Scientist: The target is a putative LuxR family regulatory protein from Pseudomonas sp. M47T1.

Target sequence: MVHSGRGVSSVLSLVRSQDEISIGEFYDKAGDVLWLANLVHNALAIRIDTAVQQQLADSAAEAGLSPREREVLKWTAQGLTSVDVAKVLQLSERTVNFHIARCIEKLGVCNKLSAVVRAVLCGLI

Starting nanobody, numbered sequentially: DVQLQESGGGLVQAGGSLRLSCAASGSILSFLLIGWWRQAPGKEREFVARILDGKNPYLADSVKGRFTISIDSAENTLALQMNRLKPEDTAVYYCFAIRGGRYWGQGTQVTVSS

A model of the two together, with the target as the first chain:
């Protein structure tokens, strides 16, 4: 599941910041406002998502995760099995499992699920 | 605003030991990440060791078994104990931290003579 739904709330918060709108004006303009907010949301989400992905990648590198380890965790967090991750990254399943084991060690956890959770909570993926 | 100050660098013979310290402004346990990177002459900066979330240490493979990283919360310092030093450990060692932003110390020179 893509997290783009949360961006609508943040864009509307930015748009709302200054002005009072009458209830009648609100209803007359609600369609236009929603369309514009949706358009602005999509453009901002793309730019924010790119910047966020770079910041997350930088943080992962600073924490000692290799780019490949980070990629394996990202796909695993999307719900892919090691076999499916191997297909996406054009690796063997054995190689994917090696990267998972490295991530488990580096993050100080006991299993793949915990590695994903810790990476998310620490802002690495 | 986080300020990091390294100390403990110097010249040491191969096989010797040094202990680096990094003093931080504010509580060191509040950092998401605090650790050490190093840069040898003519090379890019490389990861050495870090503590994640105040309690999860990790060291690069090249230094495992020789270096130990720890936090002294009472002194509010990060330490890197470097044992069995090799000439290839010669570098400027930088303290690095994340807490809302990224912060680097000024670096401390470690030189290992053969």
């Amino acid at each position: 599941m893509v997290h783009s739904g949360r961006g609508v709330s943040s864009v509307l918060s930015l748009v709302r910041s200054q002005d009072e709108i009458s209830i009648g004006e609100f209803y007359d303009k609600a369609g236009d406002v929603l369309w514009l907010a949706n358009l602005v949301h999509n453009a901002l989400a793309i730019r924010i998502d790119t910047a966020v992905q770079q910041q997350l990648a930088d943080s992962a590198a600073e924490a000692g995760l290799s780019p490949r380890e980070r990629e394996v965790l990202k796909w695993t967090a999307q719900g892919l099995t090691s076999v499916d991750v191997a297909k996406v990254l054009q690796l063997s399943e054995r190689t994917v499992n090696f990267h998972i084991a490295r991530c488990i060690e580096k993050l100080g956890v006991c299993n793949k699920l915990s590695a994903v959770v810790r990476a998310v909570l620490c802002g690495l993926i | 605003d986080v300020q990091l100050q390294e100390s403990g660098g110097g010249l040491v013979q191969a096989g010797g030991s040094l202990r680096l310290s990094c003093a931080a402004s504010g509580s060191i346990l509040s950092f998401l990440l605090i650790g050490w990177w190093r840069q040898a002459p003519g090379k890019e900066r490389e990861f050495v060791a870090r503590i994640l979330d105040g309690k999860n240490p990790y060291l690069a493979d090249s230094v495992k078994g020789r270096f130990t990283i720890s936090i002294d919360s009472a002194e509010n310092t990060l330490a890197l104990q470097m044992n069995r030093l090799k000439p290839e450990d010669t570098a400027v060692y930088y303290c690095f931290a994340i807490r809302g932003g990224r912060y680097w110390g000024q670096g401390t020179q470690v030189t290992v003579s053969s």

Colleague: All structures and binding changes here are computed predictions, and none has been confirmed by measurement.

Scientist: What does N56I do in the nanobody's CDR2?

Colleague: The starting design has no reliable pose, so N56 has no contacts to describe. The mutation is predicted to be strongly beneficial, and it becomes the reference. I56 rests against the target's L107 and R118, probably because a hydrophobic side chain suits the leucine and the arginine's aliphatic stem.

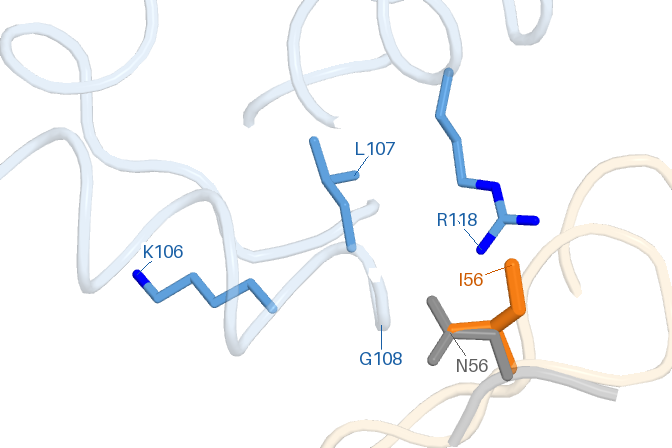
N56I near target K106, L107, G108 and R118, with the old side chain gray, the new one orange and target residues blue. In every panel, a dashed line is a polar contact in that particular model; the text goes by what most predictions agree on, which may be fewer bonds.

Scientist: And R102K, in CDR3?

Colleague: The nanobody's R102 hydrogen-bonds to the target's S59 and Q55 backbone, and lies against E62 in a salt bridge. Lysine is predicted to be deleterious, so arginine stays. K102 pairs with target D58 and E62 but loses the hydrogen bonds, which suggests that charge alone cannot replace arginine's branched head.

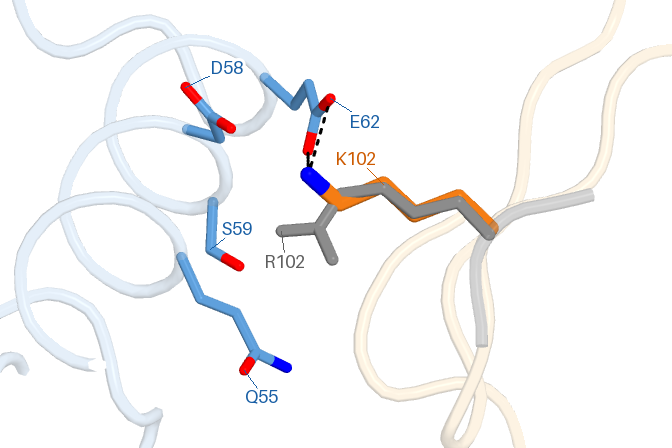
R102K beside target Q55, D58, S59 and E62.

Scientist: How about L32I, in CDR1?

Colleague: L32 touches the target's C122. The swap is predicted to be neutral, and the reference is unchanged. I32 still meets C122, which seems to accept either shape. Elsewhere, nanobody W37 reaches target A61, I98 shifts from target E62 to S59, and nanobody R102 no longer rests against E62.

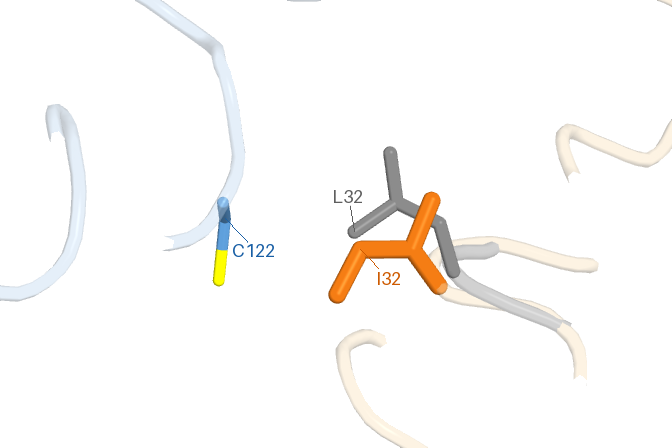
L32I beside target C122.

Scientist: What happens with F96Y?

Colleague: F96, in CDR3, leans on the target's E62. Adding the hydroxyl is predicted to be deleterious, and it is dropped. Y96 keeps the contact and adds a hydrogen bond to E62, which nanobody L33 now touches too. These gains don't explain the result, though partly burying a hydroxyl may carry a cost.

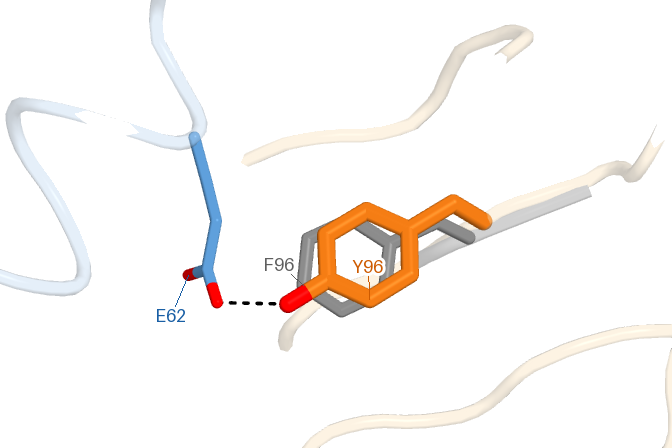
F96Y beside target E62.

Scientist: What about Y58N, in CDR2?

Colleague: Y58 hydrogen-bonds to the target's own R102 and lies along its K106. The prediction is deleterious, so tyrosine remains. N58 still touches K106, but the hydrogen bond is gone, presumably because asparagine is too short.

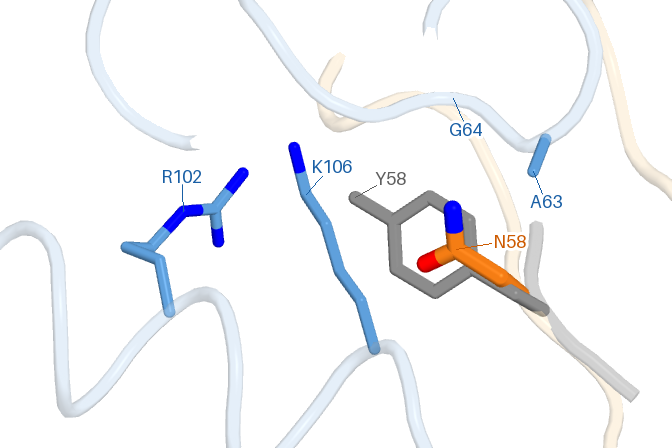
Y58N with target A63, G64, R102 and K106.

Scientist: And F96S?

Colleague: That replaces the ring against target E62 with a small polar group. It is predicted to be strongly deleterious and is discarded. No dependable pose emerges. Taken with tyrosine, this suggests the position needs bulk and prefers it nonpolar.

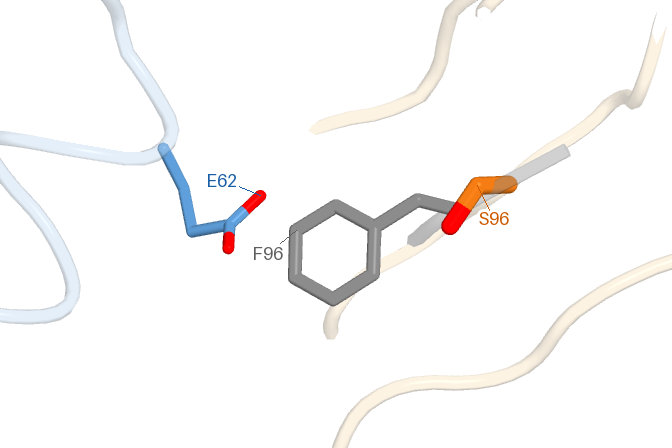
F96S near target E62.

Scientist: How does L33V fare, in CDR1?

Colleague: L33 sits against the target's A63. Valine is predicted to be strongly deleterious, so the reference stands. V33 still touches A63, and nanobody I98 picks up target S59. The contacts don't account for so large a drop, but a shorter side chain may fill the space less well.

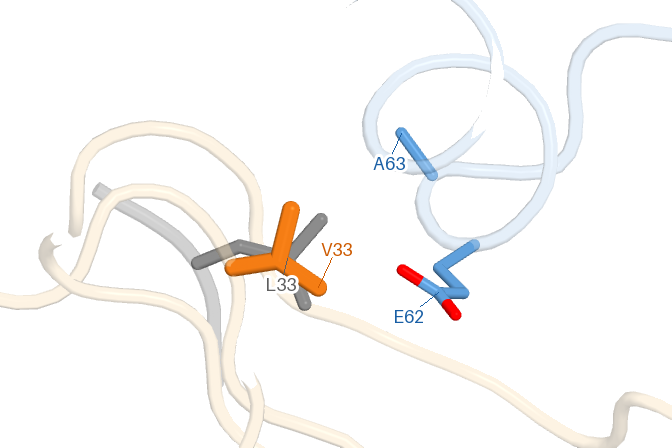
L33V beside target E62 and A63.

Scientist: What does R50N do?

Colleague: R50, in CDR2, rests on target A63 and hydrogen-bonds to the backbone of both A63 and K106. The predicted effect is strongly deleterious, and arginine is retained. The variant cannot be placed with confidence. Asparagine can donate hydrogen bonds, but probably cannot span those backbone sites.

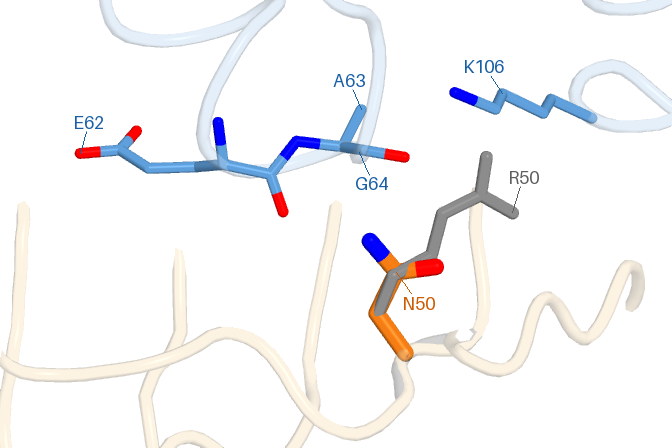
R50N laid onto the reference pose, with target E62, A63, G64 and K106.

Scientist: And Y58I?

Colleague: It swaps the tyrosine that meets target R102 and K106 for a branched hydrocarbon. This is predicted to be strongly deleterious and is set aside. The pose becomes uncertain, so hydrophobicity alone seems a poor substitute for the ring and hydroxyl.

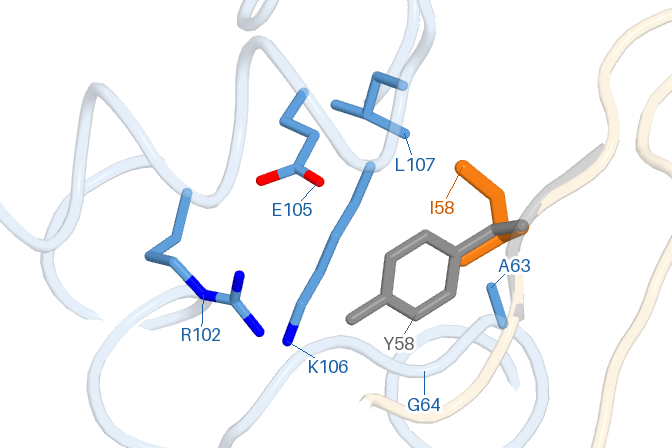
Y58I laid onto the reference pose, with target R102, E105, K106 and L107.

Scientist: What about R102L in the nanobody?

Colleague: That puts leucine where arginine engages target Q55, S59 and E62. Leucine is predicted to be strongly deleterious, and the reference holds. No convincing pose remains. Lysine at least kept the charge and fared less badly, which fits this acidic patch wanting a positive partner.

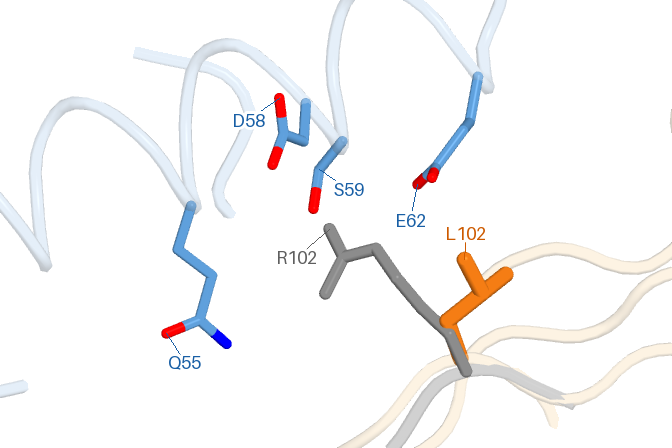
R102L laid onto the reference pose, with target Q55, D58, S59 and E62.

Scientist: How does G100A turn out?

Colleague: G100, in CDR3, only grazes the target's Q55. Alanine is predicted to be deleterious, so glycine is kept. A100 makes no consistent target contact. So faint a lost contact explains little; the loop may need glycine's backbone freedom.

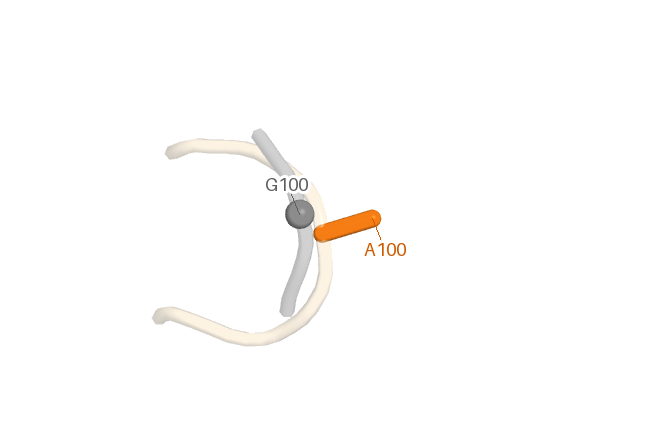
G100A, with no target residue close enough to be drawn.

Scientist: And R50G?

Colleague: This removes the side chain that bonds to the target backbone at A63 and K106. It is predicted to be strongly deleterious and goes no further. As with asparagine, there is no trustworthy pose, suggesting that arginine's reach anchors the interface.

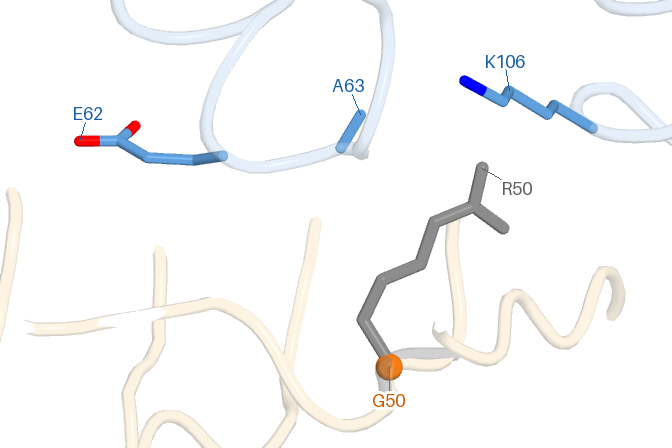
R50G laid onto the reference pose, with target E62, A63 and K106.

Scientist: What happens with L33A?

Colleague: The leucine against target A63 shrinks to a methyl group. The prediction is strongly deleterious, so leucine stays. The nanobody no longer settles into a clear pose. Together with valine, that points to a need for enough hydrophobic volume here.

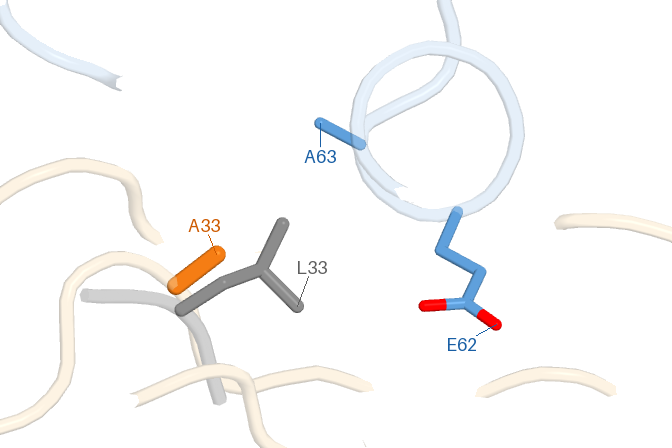
L33A near target E62 and A63.

Scientist: How about I98R, in CDR3?

Colleague: I98 lies against the target's E62. Arginine is predicted to be beneficial, making N56I+I98R the reference. R98 keeps that contact, adds a salt bridge to E62, and touches and hydrogen-bonds to target S59. Nanobody R102 gives up its own bond to S59, while L33 gains contact with E62. The likely advantage is a positive charge beside an acidic surface.

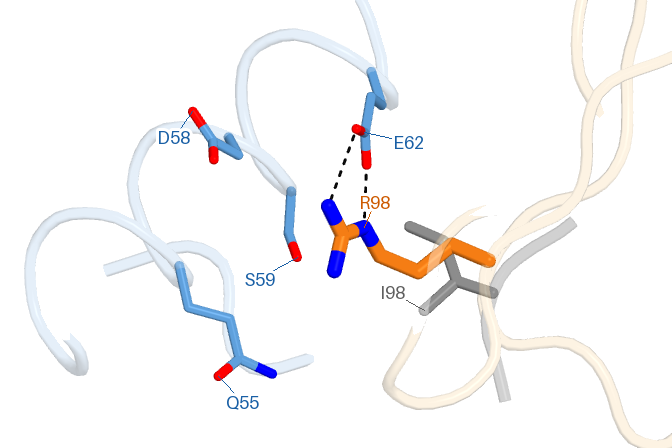
I98R with target Q55, D58, S59 and E62.

Scientist: And Y58E?

Colleague: It places an acid where tyrosine meets the target's basic R102 and K106. That is predicted to be strongly deleterious, and it is not adopted. No reliable pose is found despite the complementary charge. As with asparagine and isoleucine, what is missing is probably tyrosine's flat ring and long reach.

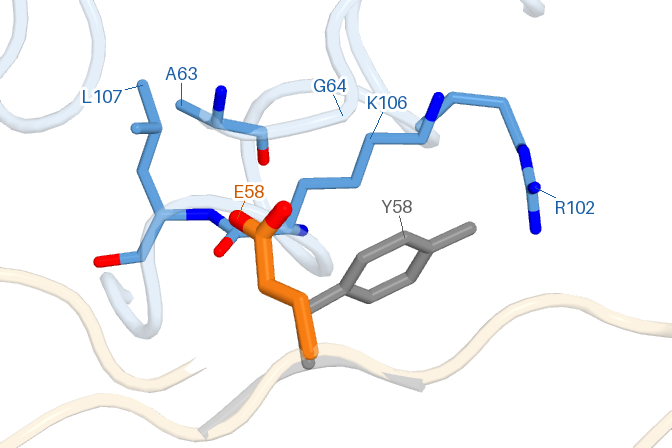
Y58E laid onto the reference pose, with target A63, G64, R102, K106 and L107.

Scientist: What does L33I do?

Colleague: In the current reference, L33 touches target E62 and A63. Isoleucine is predicted to be beneficial and is carried forward. I33 keeps those contacts and also reaches target S59. Nanobody R98 loses its contact with S59, hydrogen bond included, and stops resting on E62, though their salt bridge persists. Unlike valine and alanine, isoleucine preserves leucine's volume, and its shape may fit this helix better.

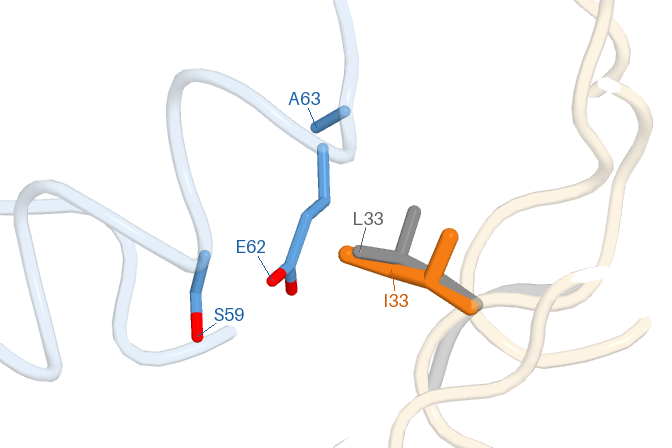
L33I with target S59, E62 and A63.

Scientist: Which design comes out best overall?

Colleague: L33I+N56I+I98R, which has a confidently modelled interface and is predicted to bind far better than the start.

Final sequence: DVQLQESGGGLVQAGGSLRLSCAASGSILSFLIIGWWRQAPGKEREFVARILDGKIPYLADSVKGRFTISIDSAENTLALQMNRLKPEDTAVYYCFARRGGRYWGQGTQVTVSS

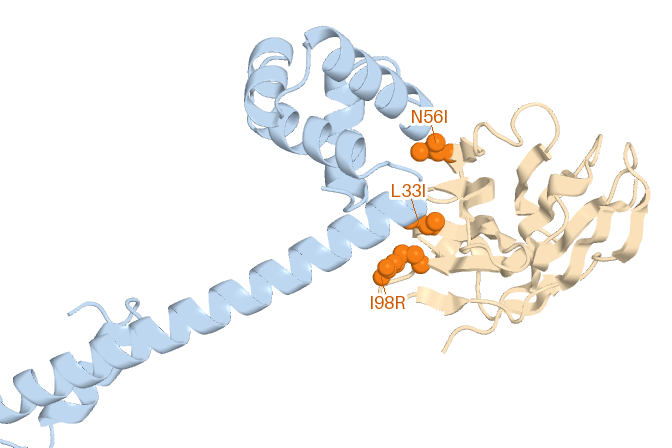
The whole final complex, with the target pale blue, the nanobody pale orange and side chains that differ from the start as orange spheres.

Scientist: So what does this target want from a binder?

Colleague: Along the target helix carrying D58, S59, E62 and A63, the predictions favor arginines at nanobody positions 98 and 102, a nonpolar ring at 96, and a full-sized aliphatic side chain at 33, preferably isoleucine. They also favor R50 reaching the target backbone at A63 and K106, Y58 meeting target R102 and K106, and isoleucine at 56 against target R118. Position 32 accepts leucine or isoleucine against target C122, and glycine is preferred to alanine at 100.

In the final model, framework F47 also touches target G64, while framework D61 and K64 form salt bridges with target R102 and E105, respectively. CDR2's L52 meets target C122. None of these was varied, so their importance is unknown.

The predictions argue against shrinking nanobody positions 33, 50 or 96, replacing the tyrosine at 58, or removing the charge at 102. They also caution against trusting an added hydrogen bond or an opposite charge when the side chain may not fit the site.